The starting design is a 74-residue minibinder set against a C-type lectin domain of the secretory phospholipase A2 receptor from Pongo abelii. Every structure and every effect on binding described here is computed rather than measured.

Target sequence: HGGFCYKIDTVLRSFDQASSGYYCPPALVTITNRFEQAFITSLIGSVVKMKDSYFWIALQDQNDTGEYTWKPAGQKPEPVQYTHWNAHQPRYSGGCVAMRGRHPPGRWEVKHCRHFKAMSLC

Starting binder: QSRYNSDFDLDALLAAPRLVGVRYMPRTDSFDLIFRPPPGLAGRRAELILGIYPETDAERRRLREAAEEFRRRQ

This is the structural model for those sequences.
């Protein structure tokens, strides 16, 4: 991540749209360690001021197996080692994961892949 | 279509001291606002990009003018 950039797509989209690779190229982000998470949390908080903001990340339980895995576009699924779940999360299987912008910032929550609309972190 | 809404203050974003670029993105008909990381994030050279989709002609003009202004500074 030295020399990389993070992009926020500010249109509220379903996970399917956000993960297609069209609006969020090359892919939604994966977050594999606490230092990356802390950096992203601080970076987003410095620009996005709204209280109720959510950002899709490349984590989902695509086949309703009960196990959430990283699946950025064009890559095979990777198991999760590092997590940053909000309290009482994940709440159910078969969902898609969005990161909160605030209250508490950076925490991950399961949302409905088609019905919930969120910004995207690329 | 449901674009970003009034939750973003475009005037504040365009006036931000850490804004270092505005770029038109023809494929999505949107604008990338490029921000330097805040000073407290030492050891990282990551940029933050905010992809903005103008909802009105006035917003589009503001963003286009900003993109042209940054291009001239280059």
């Amino acid at each position: 991540h030295g020399g990389f950039c993070y992009k926020i797509d500010t249109v509220l989209r379903s996970f399917d749209q956000a993960s297609s690779g069209y609006y969020c190229p090359p892919a939604l982000v994966t977050i594999t360690n606490r230092f990356e998470q802390a950096f992203i949390t601080s970076l987003i908080g410095s620009v996005v001021k709204m209280k109720d903001s959510y950002f899709w990340i490349a984590l989902q339980d695509q086949n309703d197996t009960g196990e959430y895995t990283w699946k950025p576009a064009g890559q095979k699924p990777e198991p999760v080692q590092y997590t940053h779940w909000n309290a009482h999360q994940p709440r159910y299987s078969g969902g898609c994961v969005a990161m909160r912008g605030r209250h508490p910032p950076g925490r991950w929550e399961v949302k409905h892949c088609r019905h919930f609309k969120a910004m995207s972190l690329c | 279509q449901s674009r970003y809404n009034s939750d973003f203050d475009l005037d504040a974003l365009l006036a931000a001291p850490r804004l270092v670029g505005v770029r038109y993105m023809p494929r999505t008909d949107s604008f990338d606002l490029i921000f330097r990381p805040p000073p407290g994030l030492a050891g990282r050279r990551a940029e933050l990009i905010l992809g903005i989709y103008p909802e009105t002609d006035a917003e589009r003009r503001r963003l286009r003018e900003a993109a042209e202004e940054f291009r001239r500074r280059q």

The binder's third strand pairs with a target strand, with backbone hydrogen bonds running from binder E47, I49 and G51 to target F4, Y6, I8 and T10. Binder L48 and L50 rest on a hydrophobic patch around target I8 and V47, and binder F35 also meets that valine. Binder L41 lies against the helix carrying target F39 and L43, while binder F8 reaches target T10, V48, M50 and M119. Among the polar contacts, binder D32 forms a salt bridge with target K7, and binder R18 and R27 hydrogen-bond to target S46 and Y22, respectively.

Each variant is built on the current lead and compared with it, beginning with this design. Residues belong to the binder unless marked as the target's.

## Variant 1: R27F+I49L

Problem: Can you tell whether R27F+I49L improves affinity for the target?

Solution: Predicted affinity drops, and the starting design stays. In its loop, F27 still touches target Y22 but loses the hydrogen bonds that arginine makes there. L49 keeps the strand pairing and the contacts with target C5 and K7. The lost bonds are a plausible cause, though neither replacement is tested alone.

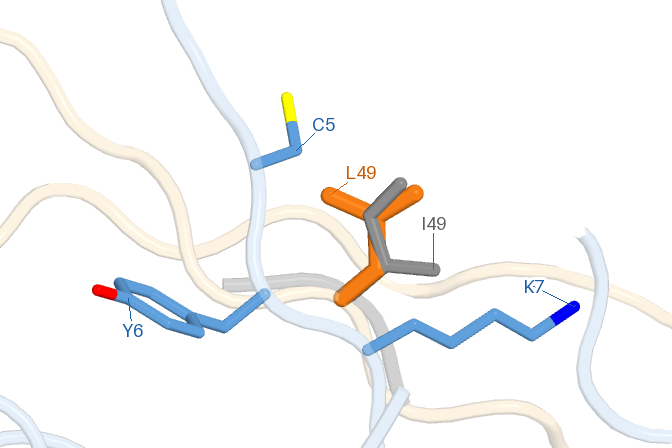
I49L beside target C5, Y6 and K7, with the old side chain gray, the new one orange and target residues blue. The close-ups each come from a single predicted structure, whose polar contacts are dashed; the text counts only contacts that most of the models share.

## Variant 2: S6A+A16H

Problem: Does S6A+A16H make this a weaker binder?

Solution: No, it is predicted to be a stronger one, and it becomes the current lead. Neither loop position has a lasting target contact beforehand, and A6 gains none here. H16, longer and polar, hydrogen-bonds to the backbone of target S46. Elsewhere, N5, E47 and L48 pick up target M50, H1 and I44, respectively. The histidine's bond may help, but the credit belongs to the pair.

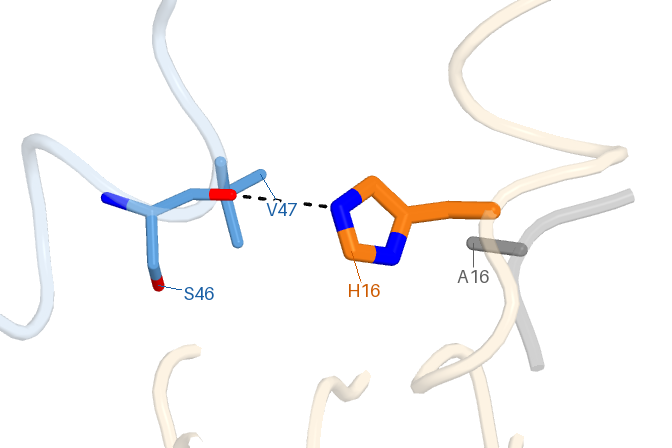
A16H with target S46 and V47.

## Variant 3: E47R

Problem: If E47R is made, does binding suffer?

Solution: No, it is predicted to hold steady, and the replacement is not kept. Arginine loses glutamate's contact with target H1 but preserves the backbone bonds to target F4 and Y6. This strand position binds through its main chain, which may explain why it tolerates a reversed charge.

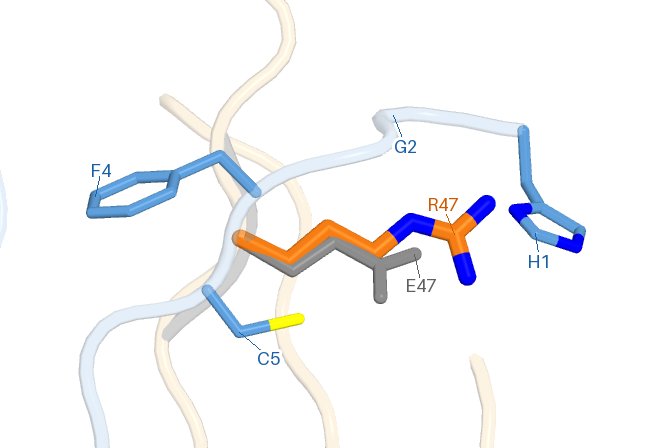
E47R with target H1, G2, F4 and C5.

## Variant 4: N5I+F35L

Problem: Does N5I+F35L favour binding or disfavour it?

Solution: It disfavours predicted binding and is set aside. Loop residue N5 touches target L12 and M50 and hydrogen-bonds to the backbone of target D52; isoleucine, lacking the amide, holds none of these. On the second strand, the smaller L35 only grazes target V47. F8 trades target M50 for target V47, and H16 and R18 lose their bonds to the backbone of target S46. Either replacement could drive this wider loosening.

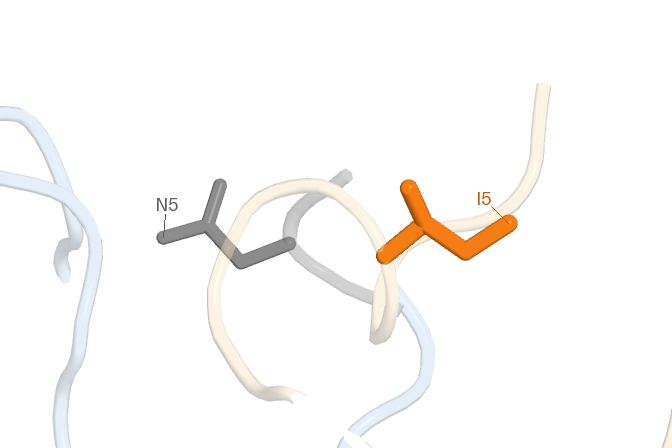
N5I with the old binder laid onto the new pose and no target residue near enough to draw.

## Variant 5: G40E

Problem: Up, down or flat: how does G40E affect binding?

Solution: Flat, by prediction, so G40 stays. Neither glycine nor glutamate settles against the target from this loop. N5, E47 and I52 lose contact with target M50, H1 and T10, respectively, apparently at little cost.

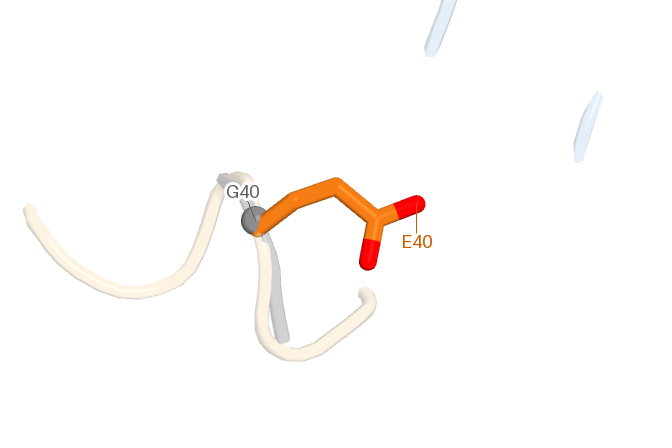
G40E, with no target residue close enough to show.

## Variant 6: Y4V

Problem: After Y4V, does binding go down?

Solution: No, computed binding stays level, and the current lead stands. The loop tyrosine only brushes target T10 and L12, so there seems little to lose when the shorter valine falls out of reach. E47 again lets go of target H1.

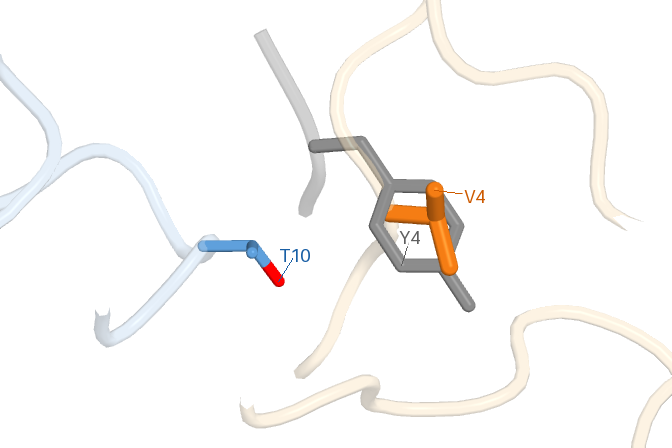
Y4V near target T10.

## Variant 7: H16W+I49M

Problem: Would you say that H16W+I49M improves affinity?

Solution: No, predicted affinity drops sharply, and the pair is discarded. W16 lies against target S46 and V47 but gives up histidine's hydrogen bond. M49 keeps the same partners, although it replaces a β-branched side chain, well suited to strands, with a flexible one. D32 gains packing against target K7, while the contacts that N5, E47 and L48 gain in variant 2 disappear. The lost bond, the added bulk or the altered strand could each contribute.

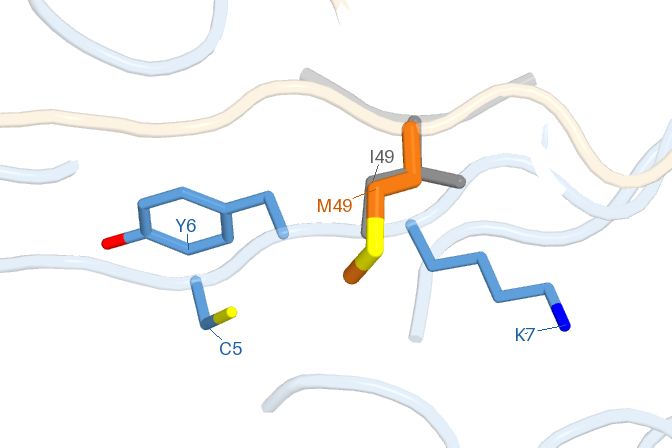
I49M with target C5, Y6 and K7.

## Variant 8: F35Y+L50F

Problem: Does F35Y+L50F weaken the binder?

Solution: Yes, it is predicted to be far weaker and is not kept. In the current lead, both strand residues touch target V47, and L50 also meets target T10. The variant cannot be placed reliably on the target, so its contacts are unknown. Adding a hydroxyl and a larger ring around the same valine might crowd a snug hydrophobic site, but that is conjecture.

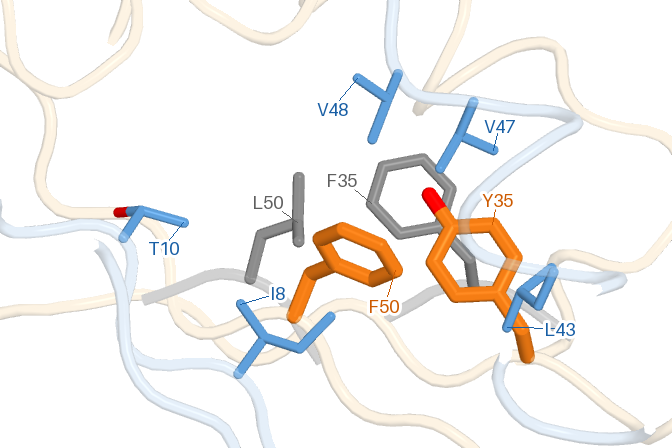
F35Y+L50F with target I8, T10, L43, V47 and V48.

## Variant 9: R44Y

Problem: If we make R44Y, does binding suffer?

Solution: No, modelled binding holds steady, and R44 remains. Tyrosine keeps this loop's contact with target F39 and adds one with target E36 on the same helix. A ring seems to serve about as well here as arginine's long chain, and the extra contact brings no clear gain.

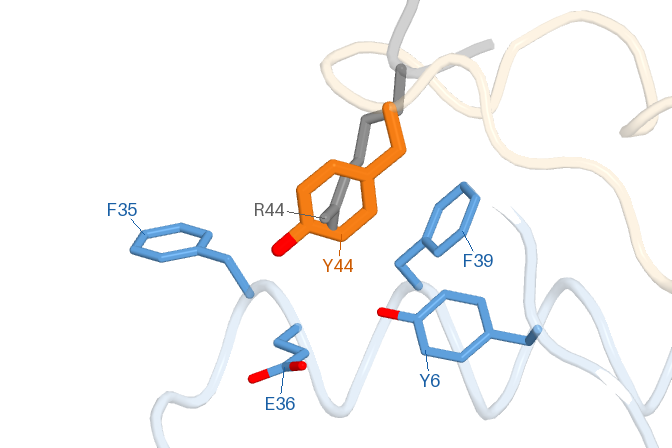
R44Y with target Y6, F35, E36 and F39.

## Variant 10: R44I+E47I

Problem: Is binding favoured or disfavoured by R44I+E47I?

Solution: It is disfavoured in the prediction, and the current lead stands. I44 still touches target F39. I47 keeps the strand bonds and exchanges target H1 for target C5, while R45 gains a backbone bond to target F4. Further along, however, L48 loses target I44 and L50 loses target V47. The strand may sit less well on the hydrophobic patch, though neither isoleucine can be singled out.

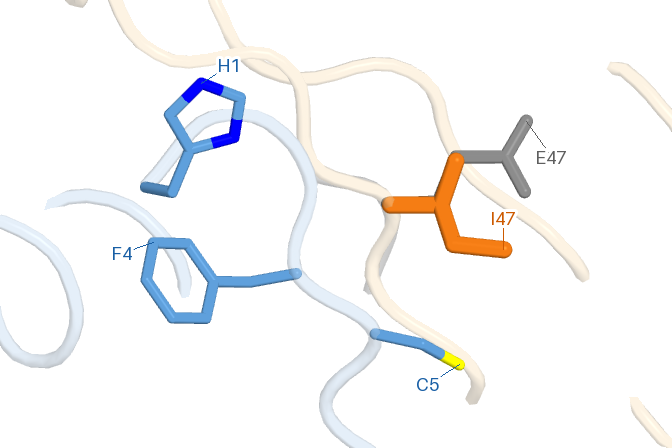
E47I with target H1, F4 and C5.

## Variant 11: Q1G+E47H

Problem: Up, down or flat: where does Q1G+E47H take binding?

Solution: Up, as computed, making this the current lead. Position 1 has no lasting target contact as either glutamine or glycine. H47 retains the backbone bonds to target F4 and Y6 and loses the contact with target H1. These contacts do not explain the gain, and both replacements go forward together.

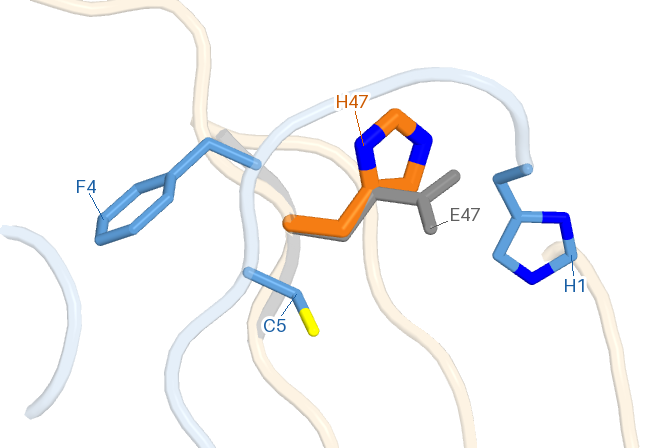
E47H with target H1, F4 and C5.

## Variant 12: F8Y+L50F

Problem: Does binding go down after F8Y+L50F?

Solution: Yes, predicted binding goes down, and neither replacement is kept. Y8 holds target T10 and M50 but loses target V48 and M119, perhaps because its hydroxyl suits those nonpolar side chains poorly. F50 keeps target I8 but leaves target V47 for target T10 and V48, and L41 loses target L43. L50F is common to this setback and variant 8, which casts suspicion on it without isolating it.

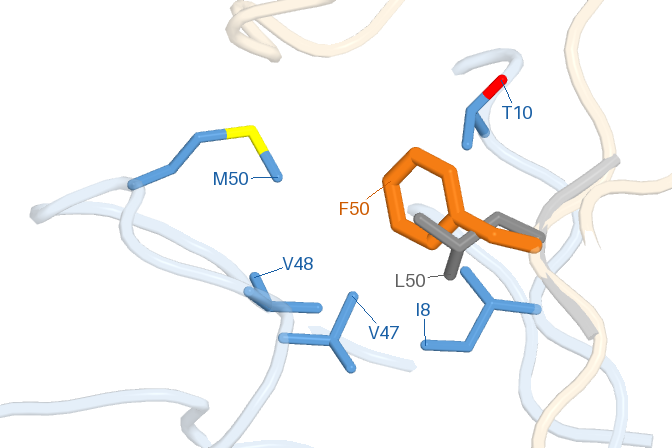
L50F with target I8, T10, V47, V48 and M50.

## Variant 13: N5R

Problem: Can you say whether N5R improves affinity?

Solution: Yes, predicted affinity improves, and this variant becomes the current lead. By now N5 only skims target T10, V11 and L12, whereas arginine settles against target T10. The replacement is made alone, so it earns the credit. Its longer side chain probably helps seat the N-terminal loop, and no salt bridge appears for it.

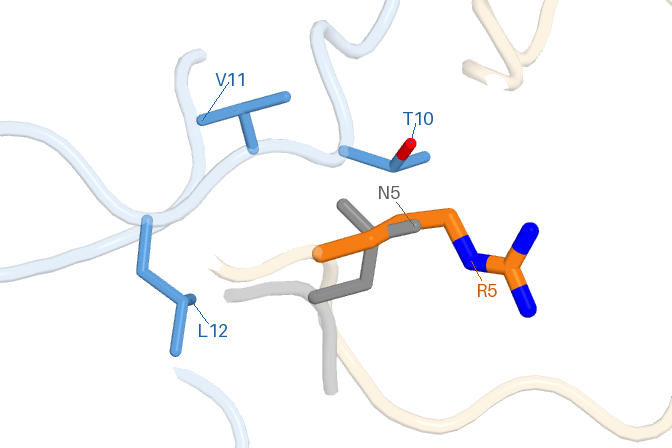
N5R with target T10, V11 and L12.

## Variant 14: H47R

Problem: Does H47R make the binder weaker?

Solution: No, predicted binding is essentially unchanged, and H47 stays. Arginine keeps the backbone bonds to target F4 and Y6 and adds contact with target C5, while A46 loses target Y6. As in variant 3, the strand accepts arginine without evident benefit.

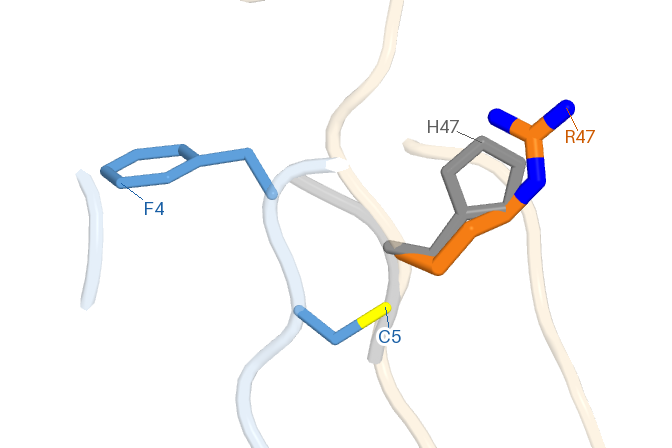
H47R with target F4 and C5.

## Variant 15: A46V

Problem: If A46V is introduced, does binding suffer?

Solution: No, it is expected to hold steady, and A46 is retained. Just before the third strand, alanine already touches target F4, Y6 and F39. Valine keeps these and adds target C5, suggesting that there is room for more bulk but that a methyl group suffices.

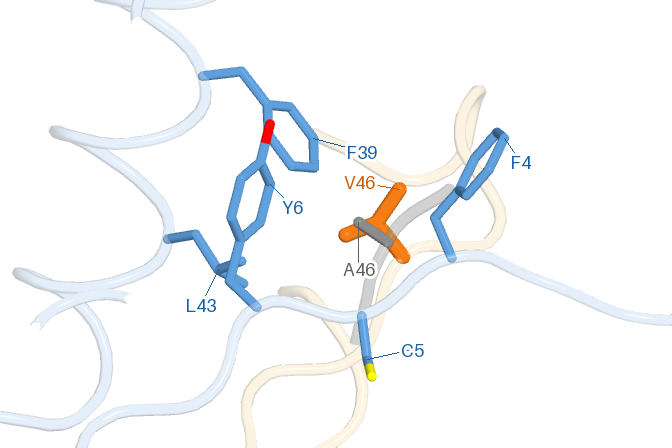
A46V with target F4, C5, Y6, F39 and L43.

## Variant 16: Y4V

Problem: On the current lead, does Y4V favour binding or disfavour it?

Solution: Neither, it seems from the prediction, so Y4 stays. Unlike in variant 6, position 4 now shares a backbone hydrogen bond with target L12. Valine makes it too, presumably because a main-chain bond has no need of the ring.

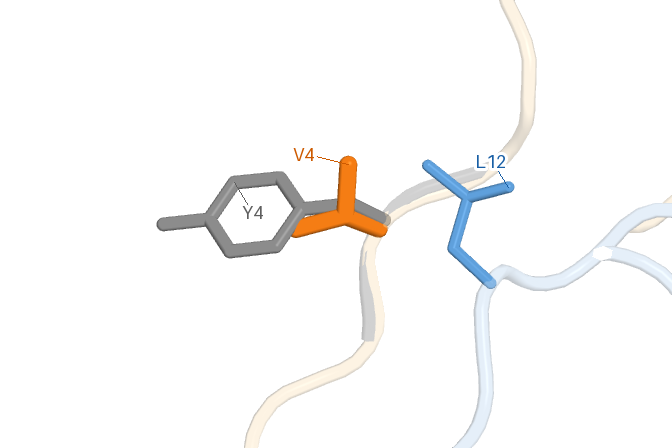
Y4V beside target L12.

## Variant 17: Y4V+A46V

Problem: Up, down or flat: what does Y4V+A46V do to binding?

Solution: Flat, as modelled, and the current lead stands. V4 preserves the backbone bond to target L12, and V46 again adds target C5 to alanine's aromatic partners. These replacements, each neutral alone, show no sign of helping each other.

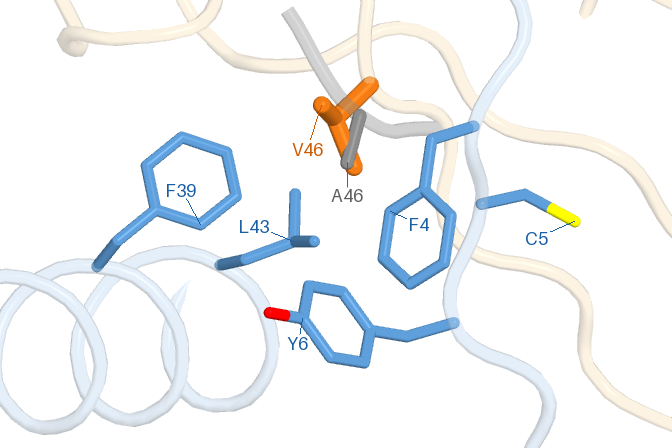
A46V in the paired variant, with target F4, C5, Y6, F39 and L43.

## What the target wants

The best design is variant 13, which carries Q1G+N5R+S6A+A16H+E47H and is predicted to bind far better than the start, with a confidently modelled interface.

Final binder: GSRYRADFDLDALLAHPRLVGVRYMPRTDSFDLIFRPPPGLAGRRAHLILGIYPETDAERRRLREAAEEFRRRQ

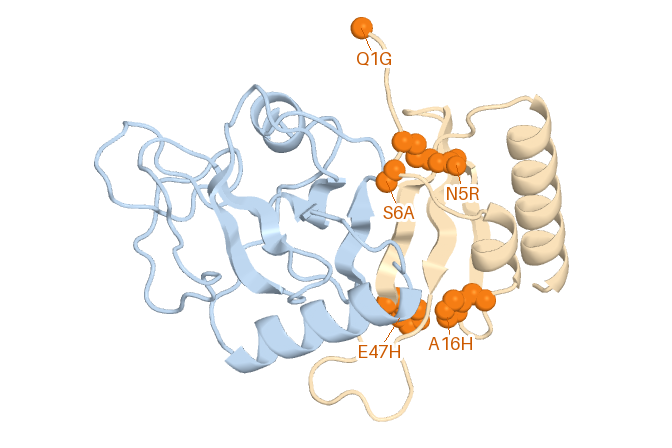
The whole final complex, with the target pale blue, the binder pale orange and side chains that differ from the start as orange spheres.

The predictions favour a binder that pairs its strand with the target through the backbone of positions 47, 49 and 51, and covers the patch around target I8 and V47 with L48, L50 and F35. They favour keeping F8 against target V48, M50 and M119, isoleucine at 49 and a hydrogen-bonding arginine at 27. Every variant that alters position 8, 27, 35, 49 or 50 fares worse, though always with a second replacement present. L41, R18 and the D32 salt bridge persist but are never varied.

The predicted gains come around this core. They include a histidine at 16 that can bond to the backbone of target S46, and a long arginine at 5 against target T10, although only the arginine is tested alone. In the final design the N-terminal loop also makes backbone bonds from Y4 and A6 to target L12 and T10, with the small A6 against target M50 and M119.

Positions 4, 40, 44, 46 and 47 tolerate the single replacements tried, with no benefit from extra contacts. The predictions argue against isoleucines at 44 and 47 together, against trading hydrogen-bonding side chains for hydrophobic ones, and against adding bulk or hydroxyl groups around target V47 and V48.